Client: The target is an ASCH domain-containing protein from Arenibacter: MENRSAKHMWGDFLEAHPEFASTKDPDTIQFFENENDADRHSQLALNRTKTATSFSLLGIQHRKESLPKIGSFLIIVDGRGNAQCVVRILSSALKPWFSITEEYSRRDGFDNLTQWKNTYWDYFSKQLSPFGRTPQESMIVICVSFEKVYG

The starting minibinder is: SLFDEDDDDEDGRAIRLTRKFLSGEEEEDEESFFKKFAKFDLEDEGILEVIREAAKEKAYEILGGDEELLEAFMEQLEILIEFLRKAIKEEQ

This is the structural model for those sequences.
Amino acid sequence: MENRSAKHMWGDFLEAHPEFASTKDPDTIQFFENENDADRHSQLALNRTKTATSFSLLGIQHRKESLPKIGSFLIIVDGRGNAQCVVRILSSALKPWFSITEEYSRRDGFDNLTQWKNTYWDYFSKQLSPFGRTPQESMIVICVSFEKVYG
Amino acid sequence: SLFDEDDDDEDGRAIRLTRKFLSGEEEEDEESFFKKFAKFDLEDEGILEVIREAAKEKAYEILGGDEELLEAFMEQLEILIEFLRKAIKEEQ
Repeated sequence: MENRSAKHMWGDFLEAHPEFASTKDPDTIQFFENENDADRHSQLALNRTKTATSFSLLGIQHRKESLPKIGSFLIIVDGRGNAQCVVRILSSALKPWFSITEEYSRRDGFDNLTQWKNTYWDYFSKQLSPFGRTPQESMIVICVSFEKVYG
Repeated sequence: SLFDEDDDDEDGRAIRLTRKFLSGEEEEDEESFFKKFAKFDLEDEGILEVIREAAKEKAYEILGGDEELLEAFMEQLEILIEFLRKAIKEEQ
């Protein structure tokens, strides 16, 4: 973990929770690409308003990443890379885009499903464009729920 | 019991898992959908056909009979199946 802010926060977490001393260093995650959304959503995670985040399965496949692992930790950073909190993944669900609910959109930190759909369509469009792909109404979304455990 | 009321054969389990996946329901246990699907042999065309038929039927219902959206979803399902095969193979 090369992020100094995140490394410091992880050290503080392990000091407070020595039962996790042998845990591999967590990845950092920034919500969205732009600083305003990243700052806003990191604060929503810090204040426990946001307890979920979403990924495109196609994006994960093209980037050759693994599915989120239940029980693993993530360090949420803001748009400047400053660590805001440590979260732990509680669940991971694969849902078609058309099955996303109002309730889920609020757990993801949005006011409503329309706002969620507009934001993620744009975000996934940007994520997929380097691979010559675009979002689809039928695309599969990875819905990750988490809880803040430190910060 | 004298009667086996367990109708939970492999096909039935695949159908129920597939329907739950499409409904958007959260898993209450700690086992992810990835691990649950990995219990099936995703190289077995027989079980894949069961999964595809269950997915097609449920997605058709959810999509209100929109055949264009259904076809697009079935393409996404194939992407998911291939992703799961690769992920399972890499863990072995």

Consultant: Every structure and outcome here is computed, not measured.

Client: The first round changes binder Phe21 to Leu and Gln76 to Asp. Phe21, in helix 1, touches target Leu94 and Ile140; Gln76, in helix 4, lies against target Ser138, Met139 and Ile140. How does affinity change?

Consultant: It probably rises, so this becomes the baseline. Leu21 still touches target Leu94, and Asp76 hydrogen-bonds to target Ser138. A short acceptor may suit that loop, though the substitutions share the credit.

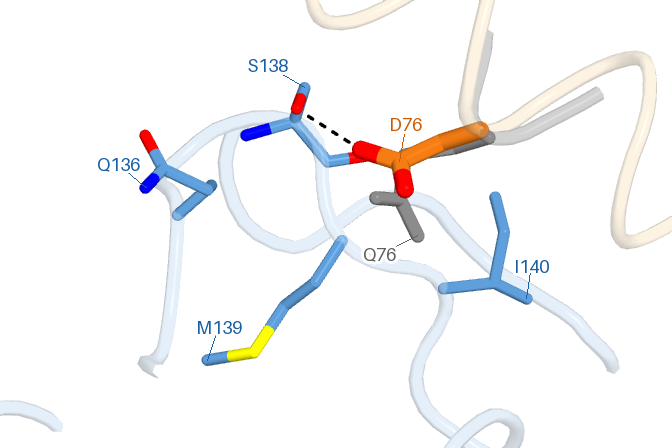
Gln76 to Asp near target Ser138, Met139 and Ile140, with the old side chain gray, the new one orange and target residues blue. Only one of the repeated predictions is pictured each time, with dashes for its possible hydrogen bonds; only those that persist from model to model count as bonds in the text.

Client: Binder Ser23, in helix 1, grazes target Ser99. What's the likely effect of Ser23 to Asn?

Consultant: Likely a loss in binding. Asn23 finds no lasting partner, and neighboring Leu22 leaves target Pro96. Asparagine may sit less comfortably in the helix.

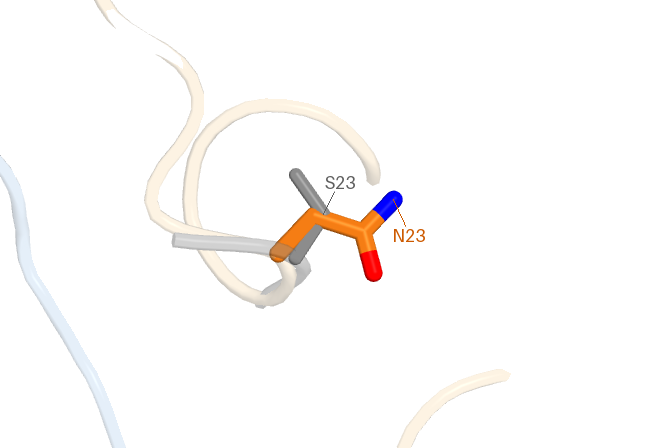
Ser23 to Asn, with the old binder overlaid on the new pose and no target residue close enough to draw.

Client: Binder Ala59, in helix 3, brushes target Phe98; Phe73, in helix 4, rests on target Pro96, Phe98 and Ser138. With Ala59 to Arg and Phe73 to Met, would binding suffer?

Consultant: Yes, badly, by prediction. The binder has no reliable placement. A bulky charge may crowd this largely nonpolar patch, but either substitution could be responsible.

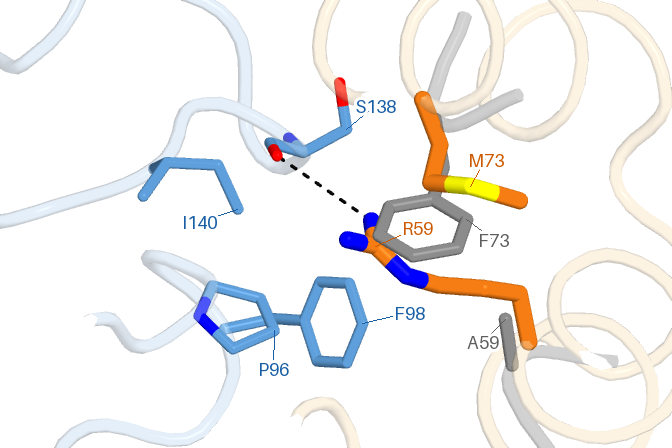
Phe73 to Met and Ala59 to Arg, with target Pro96, Phe98, Ser138 and Ile140.

Client: Binder Glu30, in helix 2, scarcely reaches target Ile70. Is the Glu30 to Ile variant a stronger binder?

Consultant: Yes, predicted stronger, and it becomes the baseline. The binder shifts, setting Ile30 against target Leu67, Ser92, Leu94 and Ile142, with a hydrogen bond between its backbone and Ser92's. This mostly hydrophobic surface probably accepts isoleucine more readily than a charge.

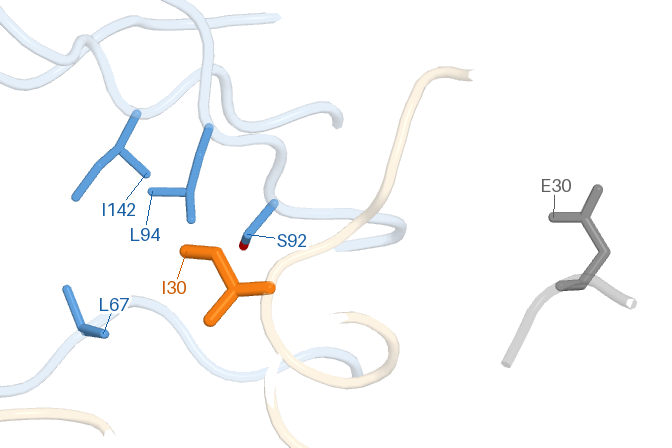
Glu30 to Ile by target Leu67, Ser92, Leu94 and Ile142, with the old binder overlaid on the new pose.

Client: Binder loop residue Glu28 skims the target strand at Ser92, Ala93 and Leu94. Claim: Glu28 to Val binds better than the baseline. Agree or disagree?

Consultant: Agree, it's predicted to bind better, and we carry it forward. Val28 pairs its backbone with target Leu94, and binder Glu27 settles against target Ala93. Valine favors extended backbones, which may help the loop line up with the strand.

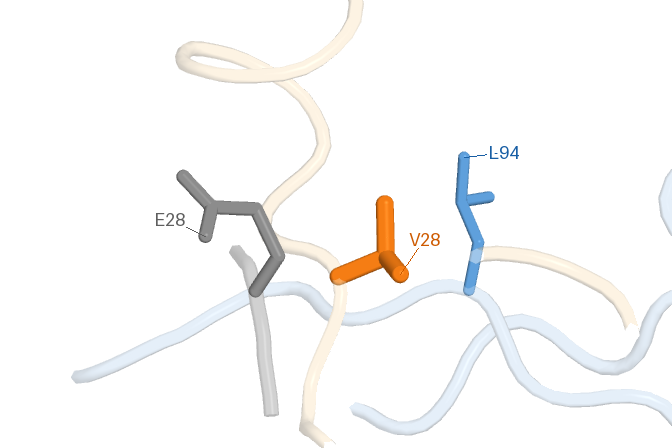
Glu28 to Val beside target Leu94.

Client: Assume Ile30 to Glu and Phe33 to Ile, both in binder helix 2. Each touches target Leu94, and Ile30 also bonds to target Ser92's backbone. Is binding predicted to drop?

Consultant: Yes, predicted to drop sharply. Ile33 still reaches target Leu94, but Glu30 has no stable contact, the binder moves, and Val28 loses its backbone bond. That fits the earlier preference for isoleucine at 30, though Ile33 may contribute.

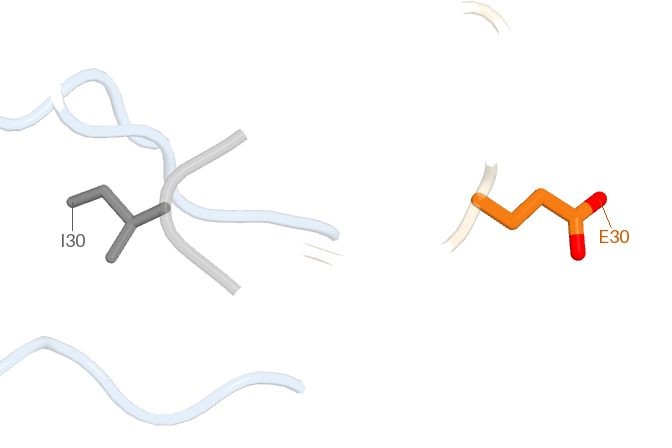
Ile30 to Glu, with the old binder overlaid on the new pose and no target residue within drawing range.

Client: In binder helix 4, Phe73 now touches target Ile140, and Leu80 meets target Leu57 and Leu94. How do Phe73 to Ser and Leu80 to Phe change affinity?

Consultant: They probably lower it greatly. No convincing bound arrangement emerges. Serine may leave a cavity, or phenylalanine may overfill leucine's space; this round can't separate them.

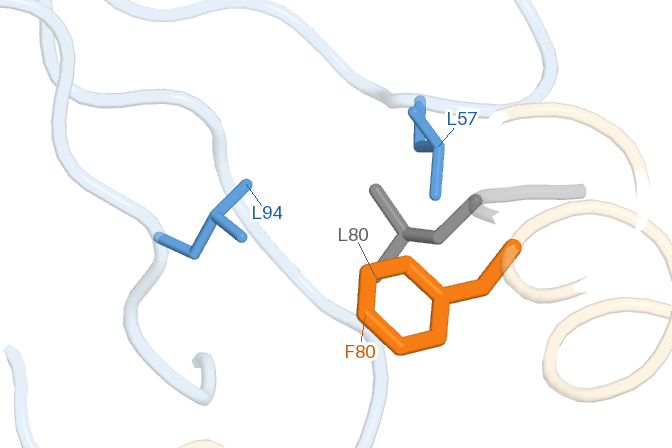
Leu80 to Phe near target Leu57 and Leu94, with the variant overlaid on the earlier pose.

Client: Binder Leu22, in helix 1, leans on target Phe98, while Ile30 sits against target Ser92 and Leu94. What's the likely effect of Leu22 to Lys with Ile30 to Leu?

Consultant: Likely a large loss in binding. Lys22 holds no steady contact. The binder shifts, and Leu30 takes Val28's place bonding to target Leu94's backbone, also touching target Pro96 and Ile140. Losing a hydrophobic contact or slipping along the strand could each hurt.

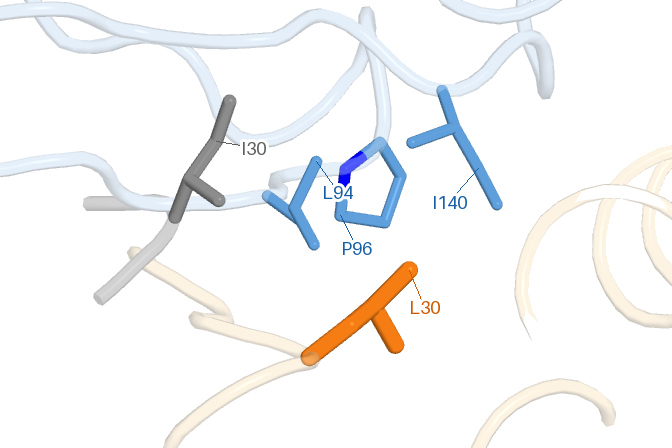
Ile30 to Leu by target Leu94, Pro96 and Ile140, with the old binder overlaid on the new pose.

Client: Binder Leu21 touches target Leu94. If Leu21 to Phe were made, would binding suffer?

Consultant: Yes, it's expected to suffer. Phe21 touches the same residue, so the contacts don't explain it. Leucine may simply fit better, which suggests it helped in the first round too.

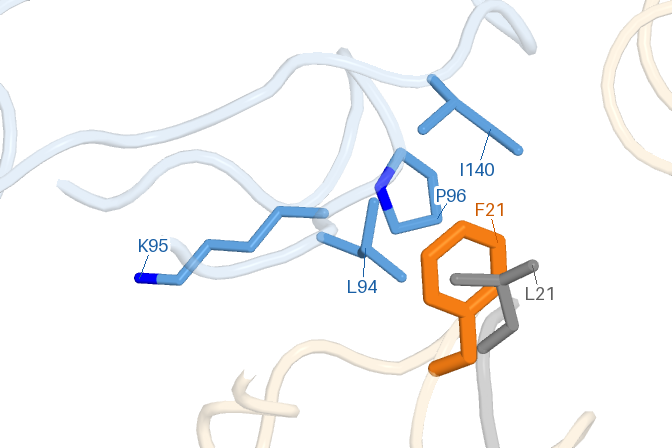
Leu21 to Phe near target Leu94, Lys95, Pro96 and Ile140.

Client: Binder Phe34, in helix 2, covers target Leu67. Binder Asp76 touches target Leu57 and Ile140, hydrogen-bonding to the latter's backbone. Do Phe34 to Met and Asp76 to Ser make a stronger binder?

Consultant: No, a much weaker one in the model. Met34 hardly reaches target Leu67, Ser76 bonds to target Ser138 instead, and Val28's backbone pairing disappears. The new hydrogen bonding apparently can't offset those losses, though neither substitution is isolated.

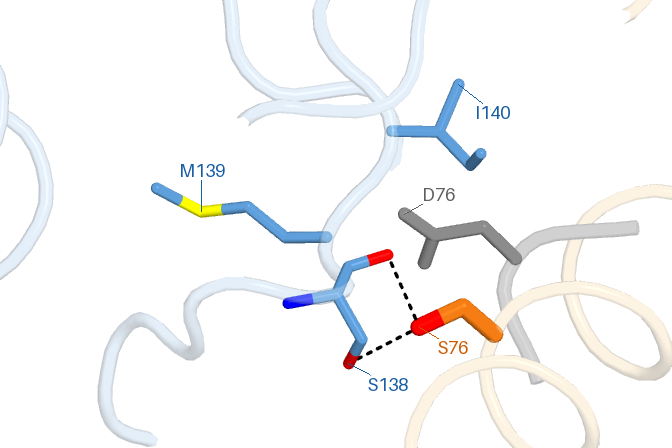
Asp76 to Ser by target Ser138, Met139 and Ile140, with the old binder overlaid on the new pose.

Client: Binder Glu27, in the loop, rests on target Ala93; Glu31, in helix 2, brushes target Lys69 and Ile70. Claim: Glu27 to Asp with Glu31 to Ile beats the baseline. Agree or disagree?

Consultant: Disagree; it's predicted to bind far worse. Asp27 forms salt bridges with target Lys95 and Arg107, and Ile31 touches target Lys69, yet Val28 again loses its backbone bond. Exposed salt bridges may be a poor trade for strand pairing.

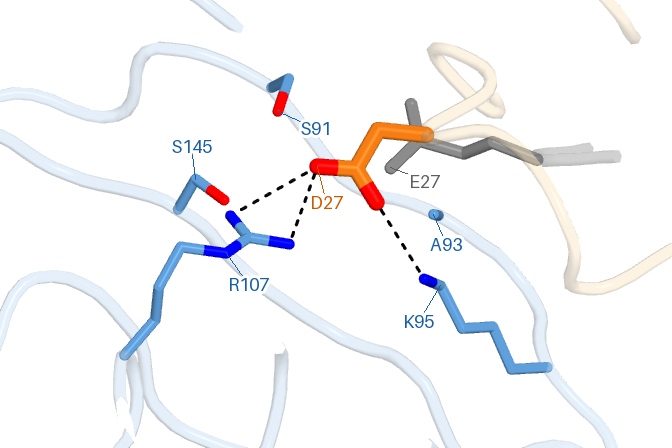
Glu27 to Asp near target Ala93, Lys95 and Arg107.

Client: Assume binder Leu22 to Asn and Leu80 to Ile. Leu22 contacts target Phe98, and Leu80 target Leu57 and Leu94. Is binding predicted to drop?

Consultant: Yes, steeply, with no trustworthy pose. Asparagine offers little to an aromatic ring, and isoleucine branches closer to the backbone than leucine, so either might spoil the packing.

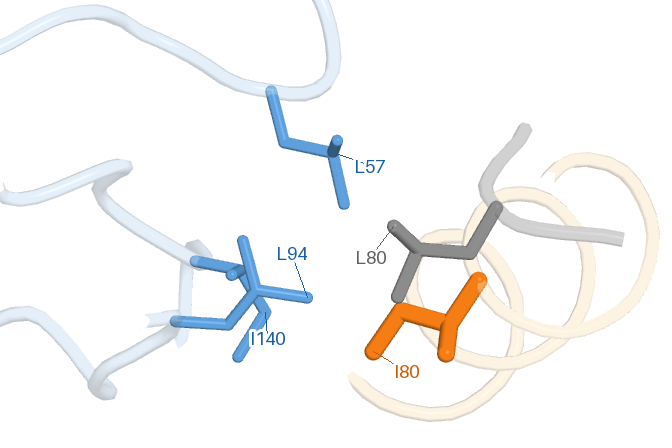
Leu80 to Ile near target Leu57, Leu94 and Ile140.

Client: Binder Ile62, in helix 3, and Glu91, in helix 4, have no persistent target contact. How do Ile62 to Ala and Glu91 to Ala change affinity?

Consultant: They probably raise it, giving a new baseline. Neither alanine engages the target, so contacts offer no explanation. An effect on the binder's own helices is possible.

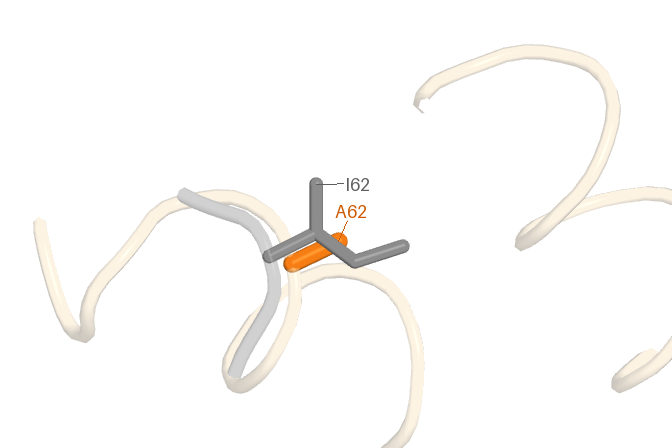
Ile62 to Ala, with no target residue near enough to show.

Client: Binder Phe73 touches target Ile140. What's the likely effect of Phe73 to Ile?

Consultant: Likely no real change, so the baseline stays. Ile73 reaches target Pro96, Ser138 and Ile140, while binder Leu22 and Phe33 lose contacts. An aromatic ring seems unnecessary here.

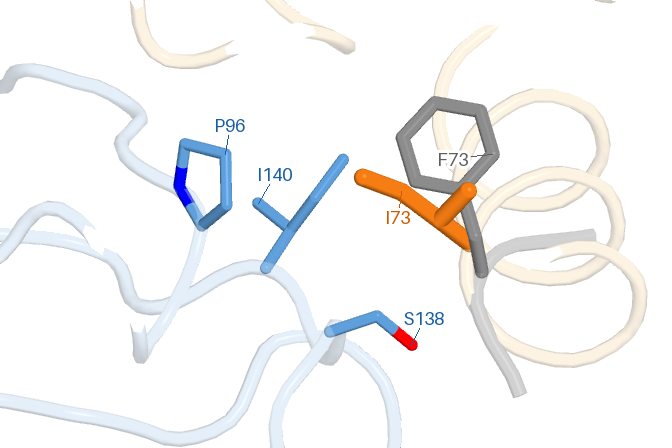
Phe73 to Ile among target Pro96, Ser138 and Ile140.

Client: In binder helix 4, Ala72 touches target Gln136, and Ala87 has no regular partner. With Ala72 to Asn and Ala87 to Glu, would binding suffer?

Consultant: Yes, heavily, by prediction. Asn72 hydrogen-bonds to target Gln136 and Glu87 grazes target Lys69, but binder Leu21 loses target Ile140 and Leu22 loses target Phe98. Added polar contacts may not repay disturbed hydrophobic packing.

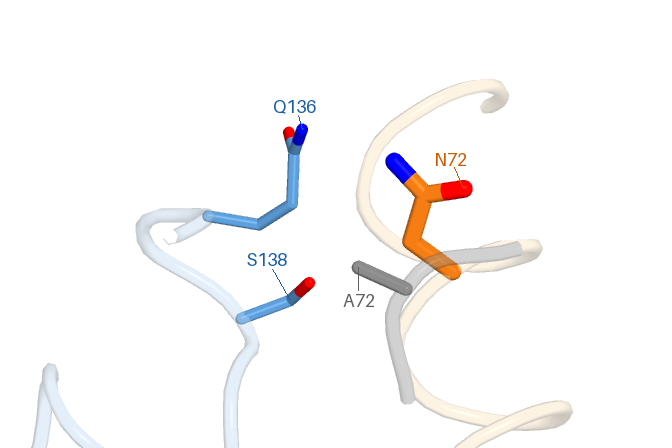
Ala72 to Asn beside target Gln136 and Ser138.

Client: Which design comes out best?

Consultant: The one carrying Leu21, Val28, Ile30, Ala62, Asp76 and Ala91, predicted to bind far better than the start, with a confidently modelled interface: SLFDEDDDDEDGRAIRLTRKLLSGEEEVDIESFFKKFAKFDLEDEGILEVIREAAKEKAYEALGGDEELLEAFMEDLEILIEFLRKAIKEAQ

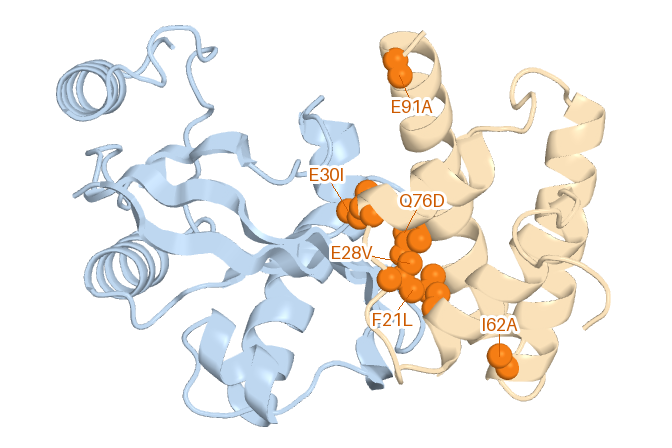
The final complex, with the target pale blue, the binder pale orange and side chains that differ from the start as orange spheres.

Client: What does this target want from a binder?

Consultant: The predictions favor backbone pairing with the target's Ser92 to Leu94 strand, supported by branched hydrophobic residues at binder 28 and 30. Around it, they favor nonpolar packing: binder Leu21, Phe33 and Leu80 on target Leu94, Leu22 on target Phe98, and Phe34 on target Leu67. Binder Ile79 and Phe83, never varied, cover the target helix around Leu57. Position 73 takes phenylalanine or isoleucine. Binder Asp76 bonds to target Ile140's backbone and, like Glu75, forms a salt bridge with target Arg133.

The predictions disfavor glutamate at binder 28 or 30, phenylalanine at 21 and asparagine at 23. Polar residues at 22 and replacements of Leu80 also look risky, though that evidence comes only from paired substitutions. New salt bridges or hydrogen bonds appear not to pay when they cost strand pairing or hydrophobic contact.